Designing a minibinder against a Thermomonas DUF4760 protein

The target is a DUF4760 domain-containing protein from an unclassified Thermomonas, and the sequence used here may be just one domain of it. Its binding site is almost entirely helical and mixes charged side chains with methionine, leucine and tryptophan.

Target sequence: MDSNLTSTLISTIAGFVGVIAGGTISWYVGERKTRLQNTLDLQREWQSEGMAVIRMKADKLLRDNPGKDLLHLELQDTPENYSNILRILTFYQRLYMMIRYRQVNLALTPELFGKDIVWWHVNCFRDRLPNTWIMRNDWFSLYTWLEKHSGASMSTWIDAAERARKHREPSVETGD

Starting binder, 63 residues: MKISFSGELNKESLEFAVSYFKDLGATEEDIKKLISAGSNALEILYKLYNKYTGDFSYDFEEE

Predicted starting complex, target first:
Amino acid sequence: MDSNLTSTLISTIAGFVGVIAGGTISWYVGERKTRLQNTLDLQREWQSEGMAVIRMKADKLLRDNPGKDLLHLELQDTPENYSNILRILTFYQRLYMMIRYRQVNLALTPELFGKDIVWWHVNCFRDRLPNTWIMRNDWFSLYTWLEKHSGASMSTWIDAAERARKHREPSVETGD
Amino acid sequence: MKISFSGELNKESLEFAVSYFKDLGATEEDIKKLISAGSNALEILYKLYNKYTGDFSYDFEEE
Repeated sequence: MDSNLTSTLISTIAGFVGVIAGGTISWYVGERKTRLQNTLDLQREWQSEGMAVIRMKADKLLRDNPGKDLLHLELQDTPENYSNILRILTFYQRLYMMIRYRQVNLALTPELFGKDIVWWHVNCFRDRLPNTWIMRNDWFSLYTWLEKHSGASMSTWIDAAERARKHREPSVETGD
Repeated sequence: MKISFSGELNKESLEFAVSYFKDLGATEEDIKKLISAGSNALEILYKLYNKYTGDFSYDFEEE
């Protein structure tokens, strides 16, 4: 093959590398800003009035049904009440997907959500997610990720969540 | 991390929250704070929720 073809190929490759490098830098800067915004948007959603109501309704359902897993609650309760627990689970499934695909600020995420992840683990999803549910794997992967990324804070969060679990009212026991 | 925010609650949300906190043993003082909070109602709701459930935690400014 002639030397002009080789030179053209080398120049084309060099130009392509330059485009990739410039695009990579621009993408990197944009992604950092997007990750922060996504993280703060999730926090605003979690702290919204709508989510506050969802969390209160889910907690009431759990307090009224001690020891029952989510499959039993699905069979025994109205779809509206049960769906509040599922909405919390799917919010955190979405968070974990965004963690996996680096669409959130990974350093900030434990600071904003860690206490709540531990609370819902200890008070619900640890003991109440059916072993047959695919969503169980996503939740436990999120919890494992949190354990690796929260340092010493994790034990403090667990202690607080266990105190909350112990103080849950036994008033629902009279229903038997 | 310290977070502060504000917002009103709609009527249905406020009524549910009052009933919910009463069932958890909330004092009349706390319930009055929530009902009379106006534009601070969402912040008061989350303070009471943390106090009576421990469900979420963030530092509030000391008064």

All structures and outcomes here are computed predictions, and none has been checked by experiment. Each mutant carries one edit and is compared with the parent sequence, meaning the best design so far. An edit is carried forward only if it improves on that parent.

1. F21E puts glutamate in place of Phe21, which sits in the binder's first helix and rests against the target's Met56. Does the mutant bind more tightly or more loosely than the parent sequence? Far more loosely, according to the prediction. It cannot be placed on the target with confidence, so its contacts are unknown. A charge in a hydrophobic spot may disrupt either the interface or the binder's own fold.

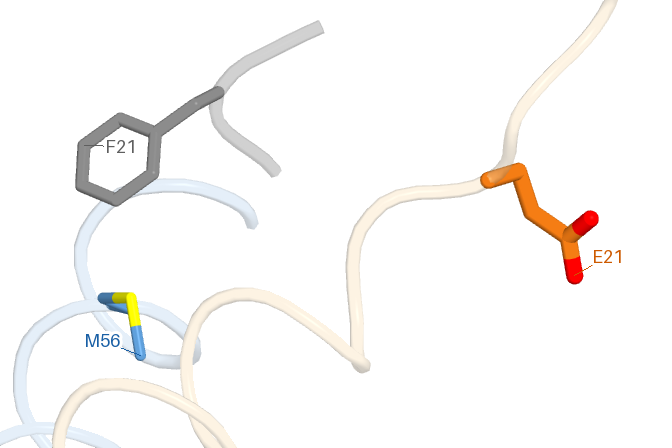
F21E laid onto the earlier design's pose beside target Met56, with the old side chain gray, the new one orange and the target's residues blue. In every panel, a dashed line is a polar contact in that particular model; only those that persist from model to model count as bonds in the text.

2. F16Y adds a hydroxyl to Phe16, a first-helix residue lying against the target's Met56, Lys57 and Lys60. Is predicted binding diminished? No, it is enhanced, and the edit is kept. Tyr16 stays on Met56 and Lys57, while Lys60 now forms a salt bridge with the binder's Asp23. The more polar ring may suit this lysine-rich edge, and the new charge pair may also help.

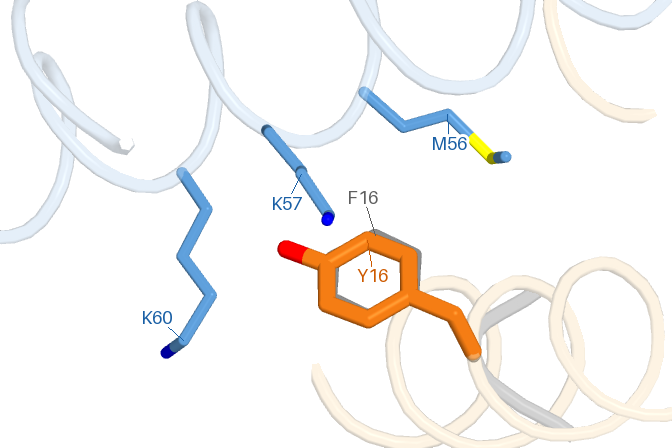
F16Y with target Met56, Lys57 and Lys60.

3. F56P places proline in the loop after the binder's third helix, where Phe56 only grazes the target's Lys115. Will it let the binder engage the target more strongly? Yes, stronger binding is predicted, and Pro56 joins the parent sequence. It nestles against the target's Lys115, Asp116 and Trp119. Proline restricts the backbone, which probably holds the loop in a shape that fits this patch.

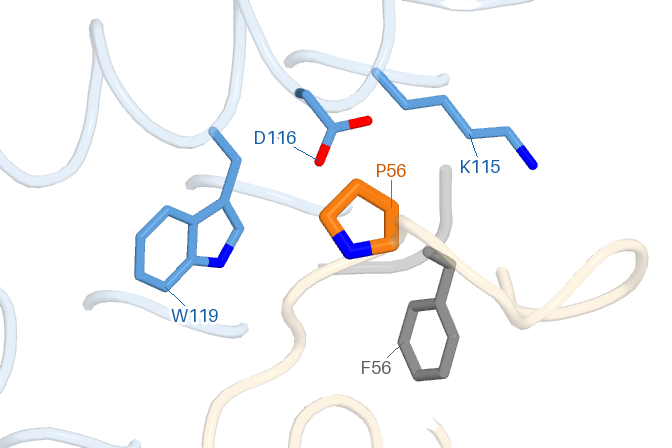
F56P with target Lys115, Asp116 and Trp119.

4. D59E lengthens the binder's Asp59, a loop residue in marginal contact with the target's Lys115. Does it improve predicted binding? No, it is roughly neutral, so Asp59 stays. Glu59 makes equally little contact with Lys115, which suggests that neither acid contributes much here.

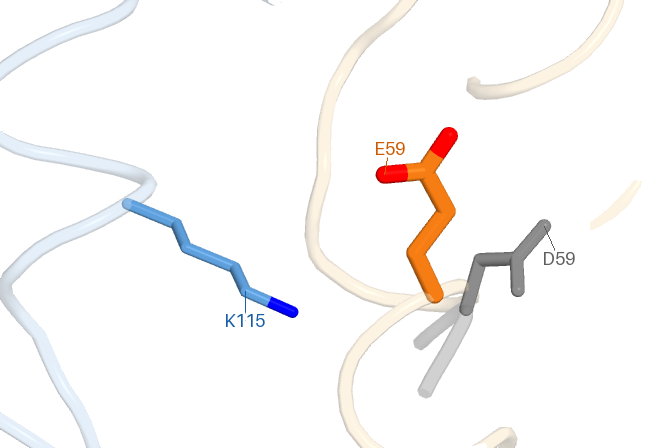
D59E with target Lys115.

5. L24D puts aspartate in the binder's first helix, where Leu24 leans on the target's Arg63. Is affinity expected to increase? No, a decrease is expected, and Leu24 is retained. Asp24 does form a salt bridge with Arg63, but the binder's Tyr20 loses its packing against the target's Asp59. The charge pair apparently fails to repay the lost packing and the cost of stripping water from a carboxylate.

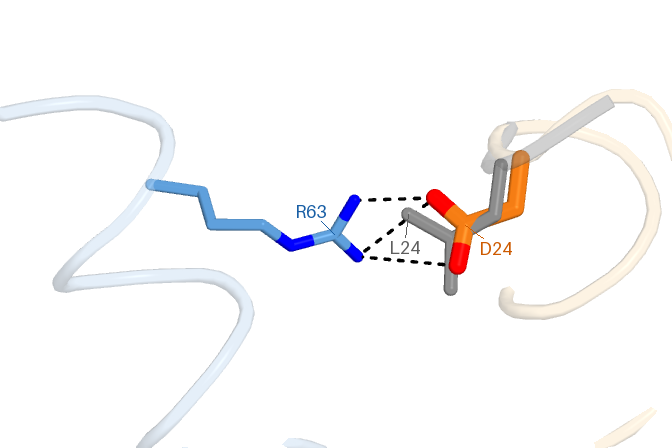
L24D with target Arg63.

6. P56I swaps isoleucine for the binder's Pro56, which touches the target's Lys115, Asp116 and Trp119. How does the mutant compare with the parent sequence in predicted affinity? It falls short, so proline stays. Ile56 finds no lasting contact with the target. Since both phenylalanine and isoleucine trail proline, backbone shape seems to matter more here than hydrophobic bulk.

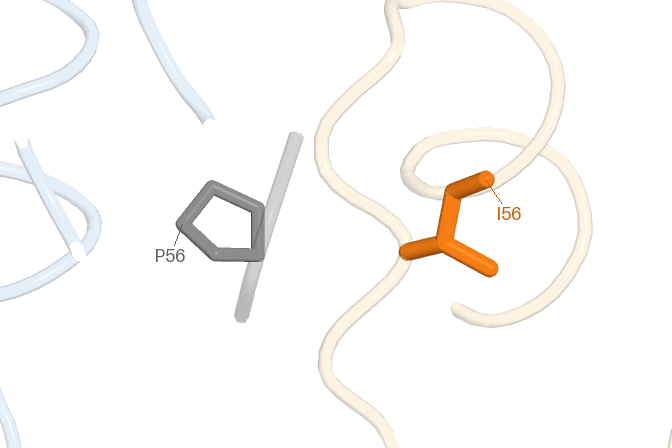
P56I, with the old binder laid onto the new pose and no target residue near enough to draw.

7. Y16F removes the hydroxyl from the binder's Tyr16, which contacts the target's Met56 and Lys57. Is the modelled binding tighter or looser? It is looser, and tyrosine remains. Phe16 keeps both contacts and again reaches the target's Lys60, so touching more residues need not make a better interface. The preference for tyrosine holds with Pro56 now in the binder.

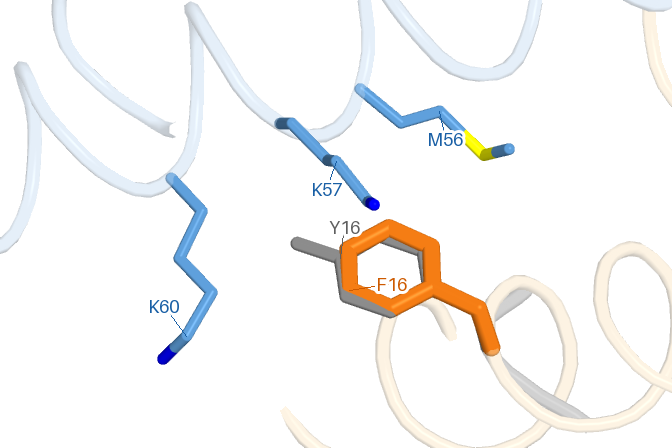
Y16F with target Met56, Lys57 and Lys60.

8. N10P puts proline in the loop before the binder's first helix, where Asn10 hydrogen bonds to the target's Glu49 through both backbone and side chain. Is computed binding diminished? Yes, and the edit is dropped. Pro10 touches Glu49 but makes neither bond. The likely cause is that proline has no backbone NH or side-chain donor to offer a carboxylate.

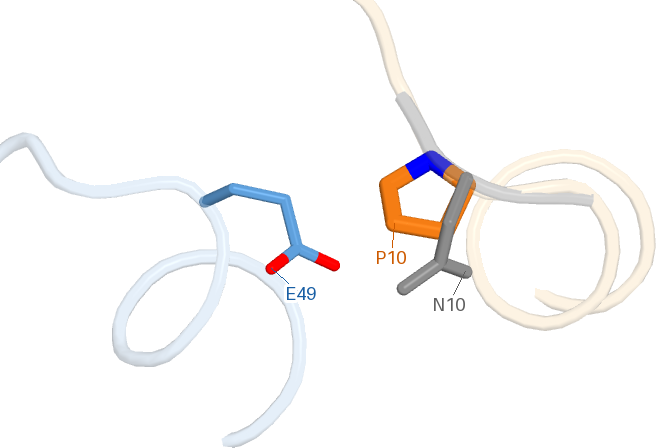
N10P with target Glu49.

9. A17F enlarges Ala17, a first-helix residue of the binder that meets the target's Met56. Will the binder engage more strongly? No, far weaker binding is predicted, and Ala17 stays. No reliable arrangement of the complex emerges. The helix probably lies so close to the target here that a methyl group fits and a phenyl ring does not.

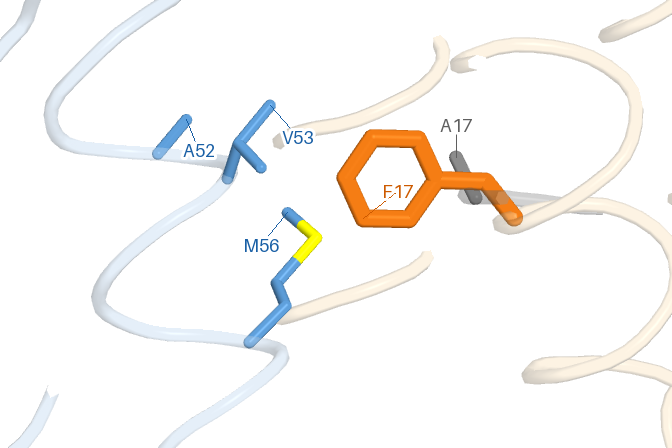
A17F with target Ala52, Val53 and Met56.

10. L42A trims Leu42, which sits in the binder's third helix against the target's Ser48 and Glu49. Does this improve binding? No, predicted binding is much worse, so leucine is kept. Ala42 reaches only Glu49, and the binder also loses Leu9's contact and Asn10's hydrogen bonds with that residue. Leu42 thus appears to support the neighbouring loop as well as touch the target.

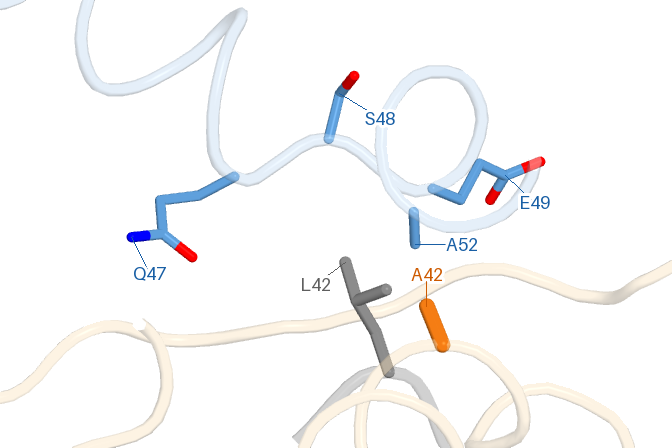
L42A with target Gln47, Ser48, Glu49 and Ala52.

11. L9Y introduces tyrosine at the binder's Leu9, a loop residue resting on the target's Glu49. Is an increase in affinity expected? No, a large decrease is expected, and the parent sequence stands. Tyr9 still touches Glu49, but the side chain of the binder's Asn10 no longer bonds to it. The larger ring may push the loop out of alignment.

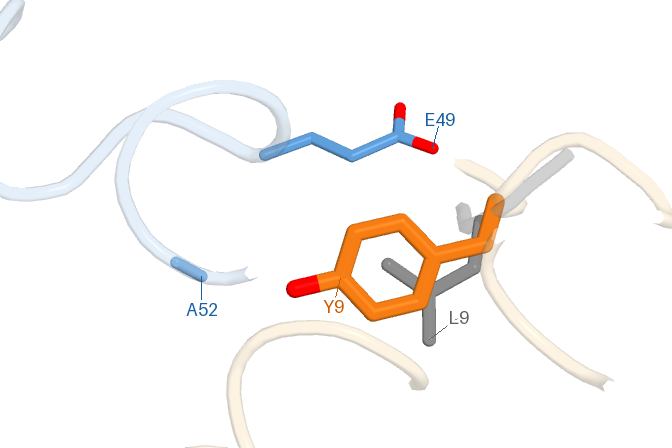
L9Y with target Glu49 and Ala52.

12. L9F replaces the same leucine, beside the target's Glu49, with phenylalanine. How does its computed affinity compare with that of the parent sequence? It falls short, though by less than the tyrosine mutant, and Leu9 stays. Phe9 keeps the Glu49 contact, so the contacts alone do not explain the drop. A flat ring may fit less well than leucine, with tyrosine's hydroxyl adding a further cost.

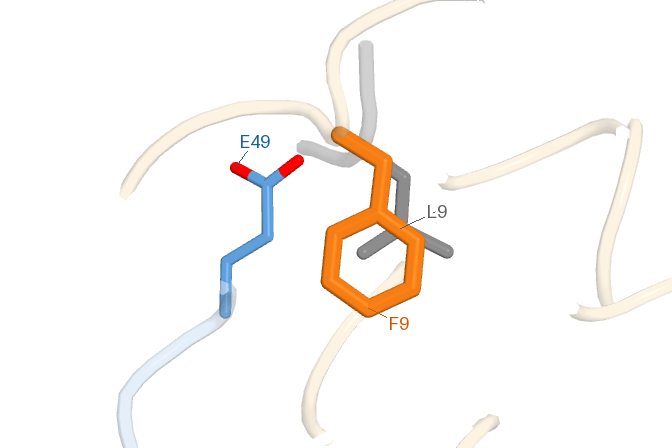
L9F with target Glu49.

13. D55I puts isoleucine at the binder's Asp55, a loop residue that forms a salt bridge with the target's Arg55 and lies near the target's Asp116. Does the mutant bind more tightly or more loosely? More tightly, by prediction, and the edit is carried forward. Ile55 lies against the target's Lys115 and Trp119. The binder's Thr53 gains packing on Trp119, while its Pro56 trades that contact for the target's Ala160. Nonpolar packing and relief of the repulsion from Asp116 probably outweigh the lost salt bridge.

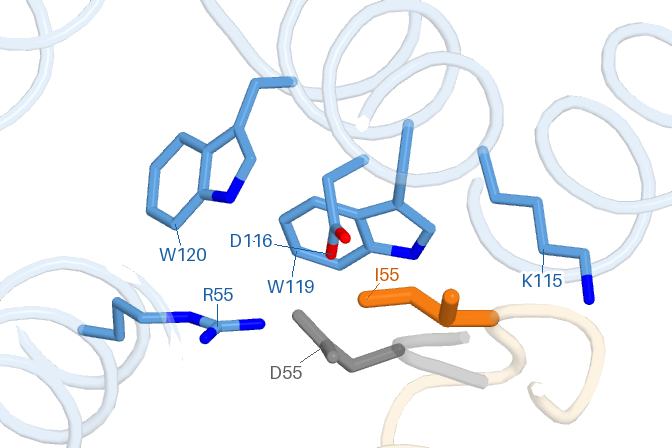
D55I with target Arg55, Lys115, Asp116, Trp119 and Trp120.

14. Y46K substitutes lysine for Tyr46 in the binder's third helix. This tyrosine hydrogen bonds to the target's backbone at Trp46, Ser48 and Ala52, and presses against its Gln47, Ala52 and Arg55. Is predicted binding diminished? Yes, greatly, so Tyr46 remains. Lys46 keeps only the Gln47 contact. A flexible chain presumably cannot stand in for a ring that both fills the space and positions a hydroxyl.

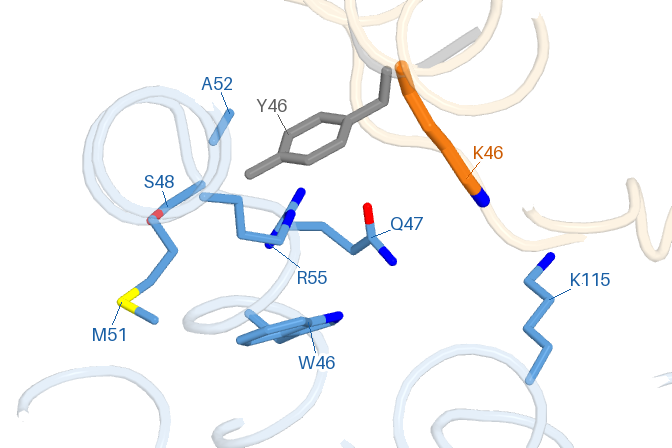
Y46K with target residues including Trp46, Gln47, Ser48, Ala52 and Arg55.

15. D23E extends Asp23, the acid in the binder's first helix that pairs with the target's Lys60. Will the binder engage more strongly? No, about as strongly in the prediction, and aspartate stays. Glu23 preserves the salt bridge, while the binder's Pro56 loses touch with the target's Lys115. The flexible Lys60 seems able to meet an acid of either length.

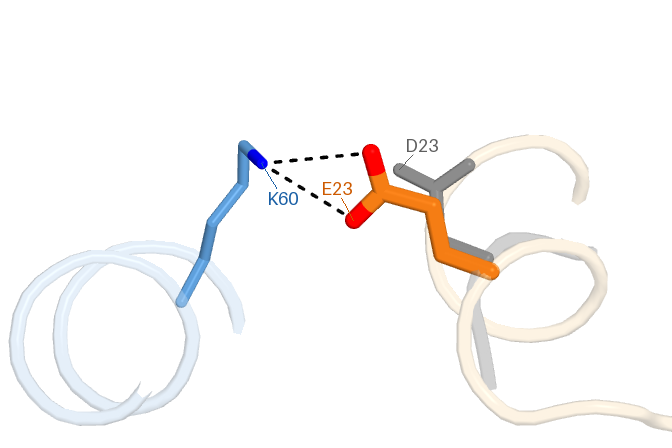
D23E with target Lys60.

16. Y49K places lysine in the binder's third helix, where Tyr49 lies across the target's Arg55 and Met56. Does it improve modelled binding? No, it makes it far worse, and the edit is discarded. Lys49 still touches Met56 but brings a positive charge close to Arg55, and the contacts of the binder's Leu45 and Tyr46 rearrange. Repulsion and the loss of the ring probably unsettle this helix.

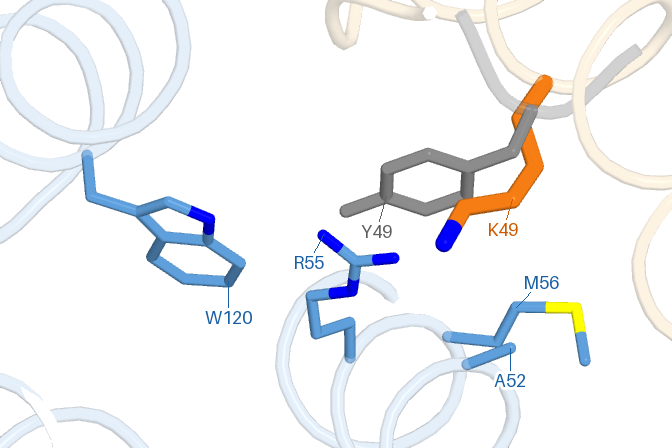
Y49K with target Ala52, Arg55, Met56 and Trp120.

17. F5L exchanges the binder's Phe5, a loop residue touching the target's Gln43 and Gln47, for leucine. Is affinity expected to rise? No, it is expected to fall, so Phe5 is retained. Leu5 reaches only Gln47. Elsewhere, the binder's Phe21 gains contact with the target's Met56, and Tyr46 of the binder bonds to the target's Arg55. These gains seem not to make up for a ring broad enough to span both glutamines.

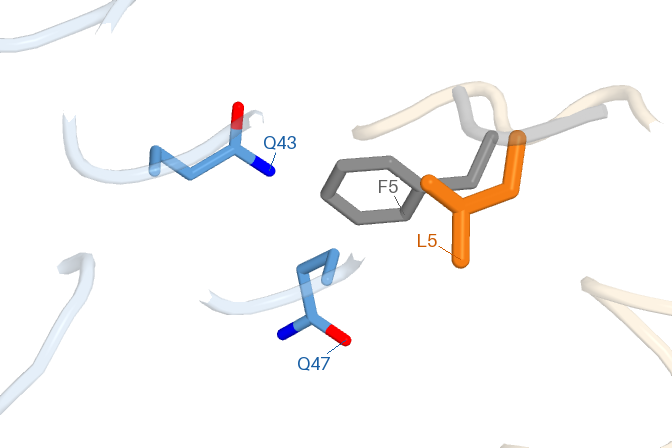
F5L with target Gln43 and Gln47.

18. Y20I puts isoleucine at Tyr20 in the binder's first helix, where the tyrosine lies against the target's Met56 and Asp59 and hydrogen bonds to the latter. How does predicted affinity compare with that of the parent sequence? It falls far short, and Tyr20 stays. Ile20 touches only Met56, the binder's Leu24 leaves the target's Arg63, and third-helix contacts shift. Isoleucine lacks both the reach and the hydroxyl, which likely explains the loss.

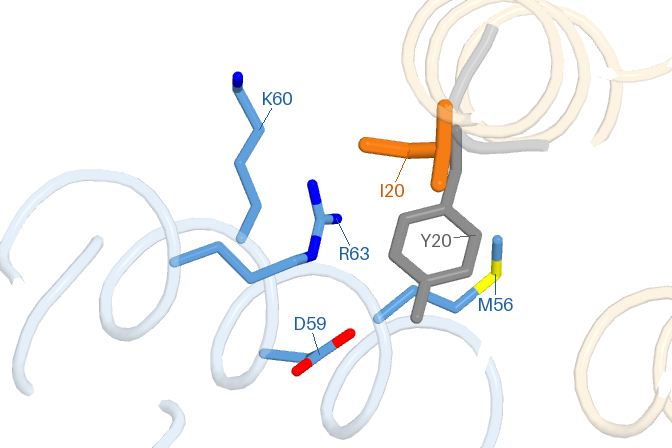
Y20I with target Met56, Asp59, Lys60 and Arg63.

The best design overall carries F16Y, F56P and D55I, and it is predicted to bind far better than the starting binder, with a confidently modelled interface.

Final sequence: MKISFSGELNKESLEYAVSYFKDLGATEEDIKKLISAGSNALEILYKLYNKYTGIPSYDFEEE

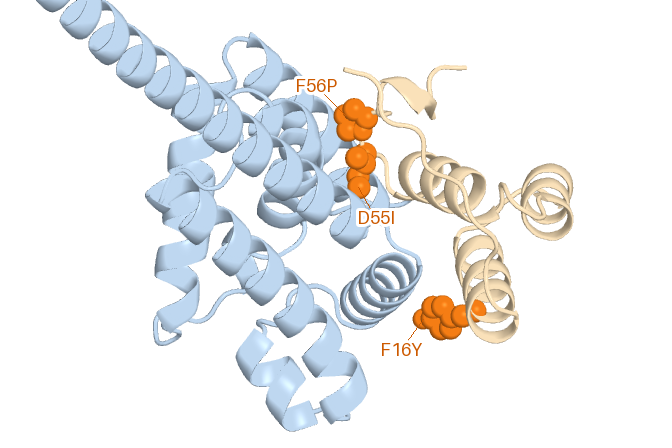
The whole final complex, with the target pale blue, the binder pale orange and the side chains changed by F16Y, D55I and F56P as orange spheres.

The predictions favor a binder that surrounds the target's Met56 with uncharged side chains from two helices. On the first helix, that means tyrosine at 16, a small alanine at 17 and a tyrosine at 20 that reaches the target's Asp59. Hydrophobic Phe21 and Leu24 support them, and either acid at 23 can pair with the target's Lys60. On the binder's third helix, Tyr46 bonds to the target's backbone and Tyr49 covers the target's Arg55 and Met56.

Around the target's Glu49, the predictions favor hydrogen bond donors at binder position 10, backed by leucines at 9 and 42. An aromatic ring at binder position 5 suits the nearby glutamines. Near the target's Lys115 and Trp119, they favor a nonpolar, constrained binder loop with Ile55 and Pro56.

The binder changes with the largest predicted costs are glutamate at 21, lysine at 46 or 49, phenylalanine at 17, tyrosine at 9, isoleucine at 20 and alanine at 42. It is also best to avoid assuming that a salt bridge beats packing: at binder positions 24 and 55, a branched hydrophobic side chain is predicted to do better than an aspartate paired with a target arginine.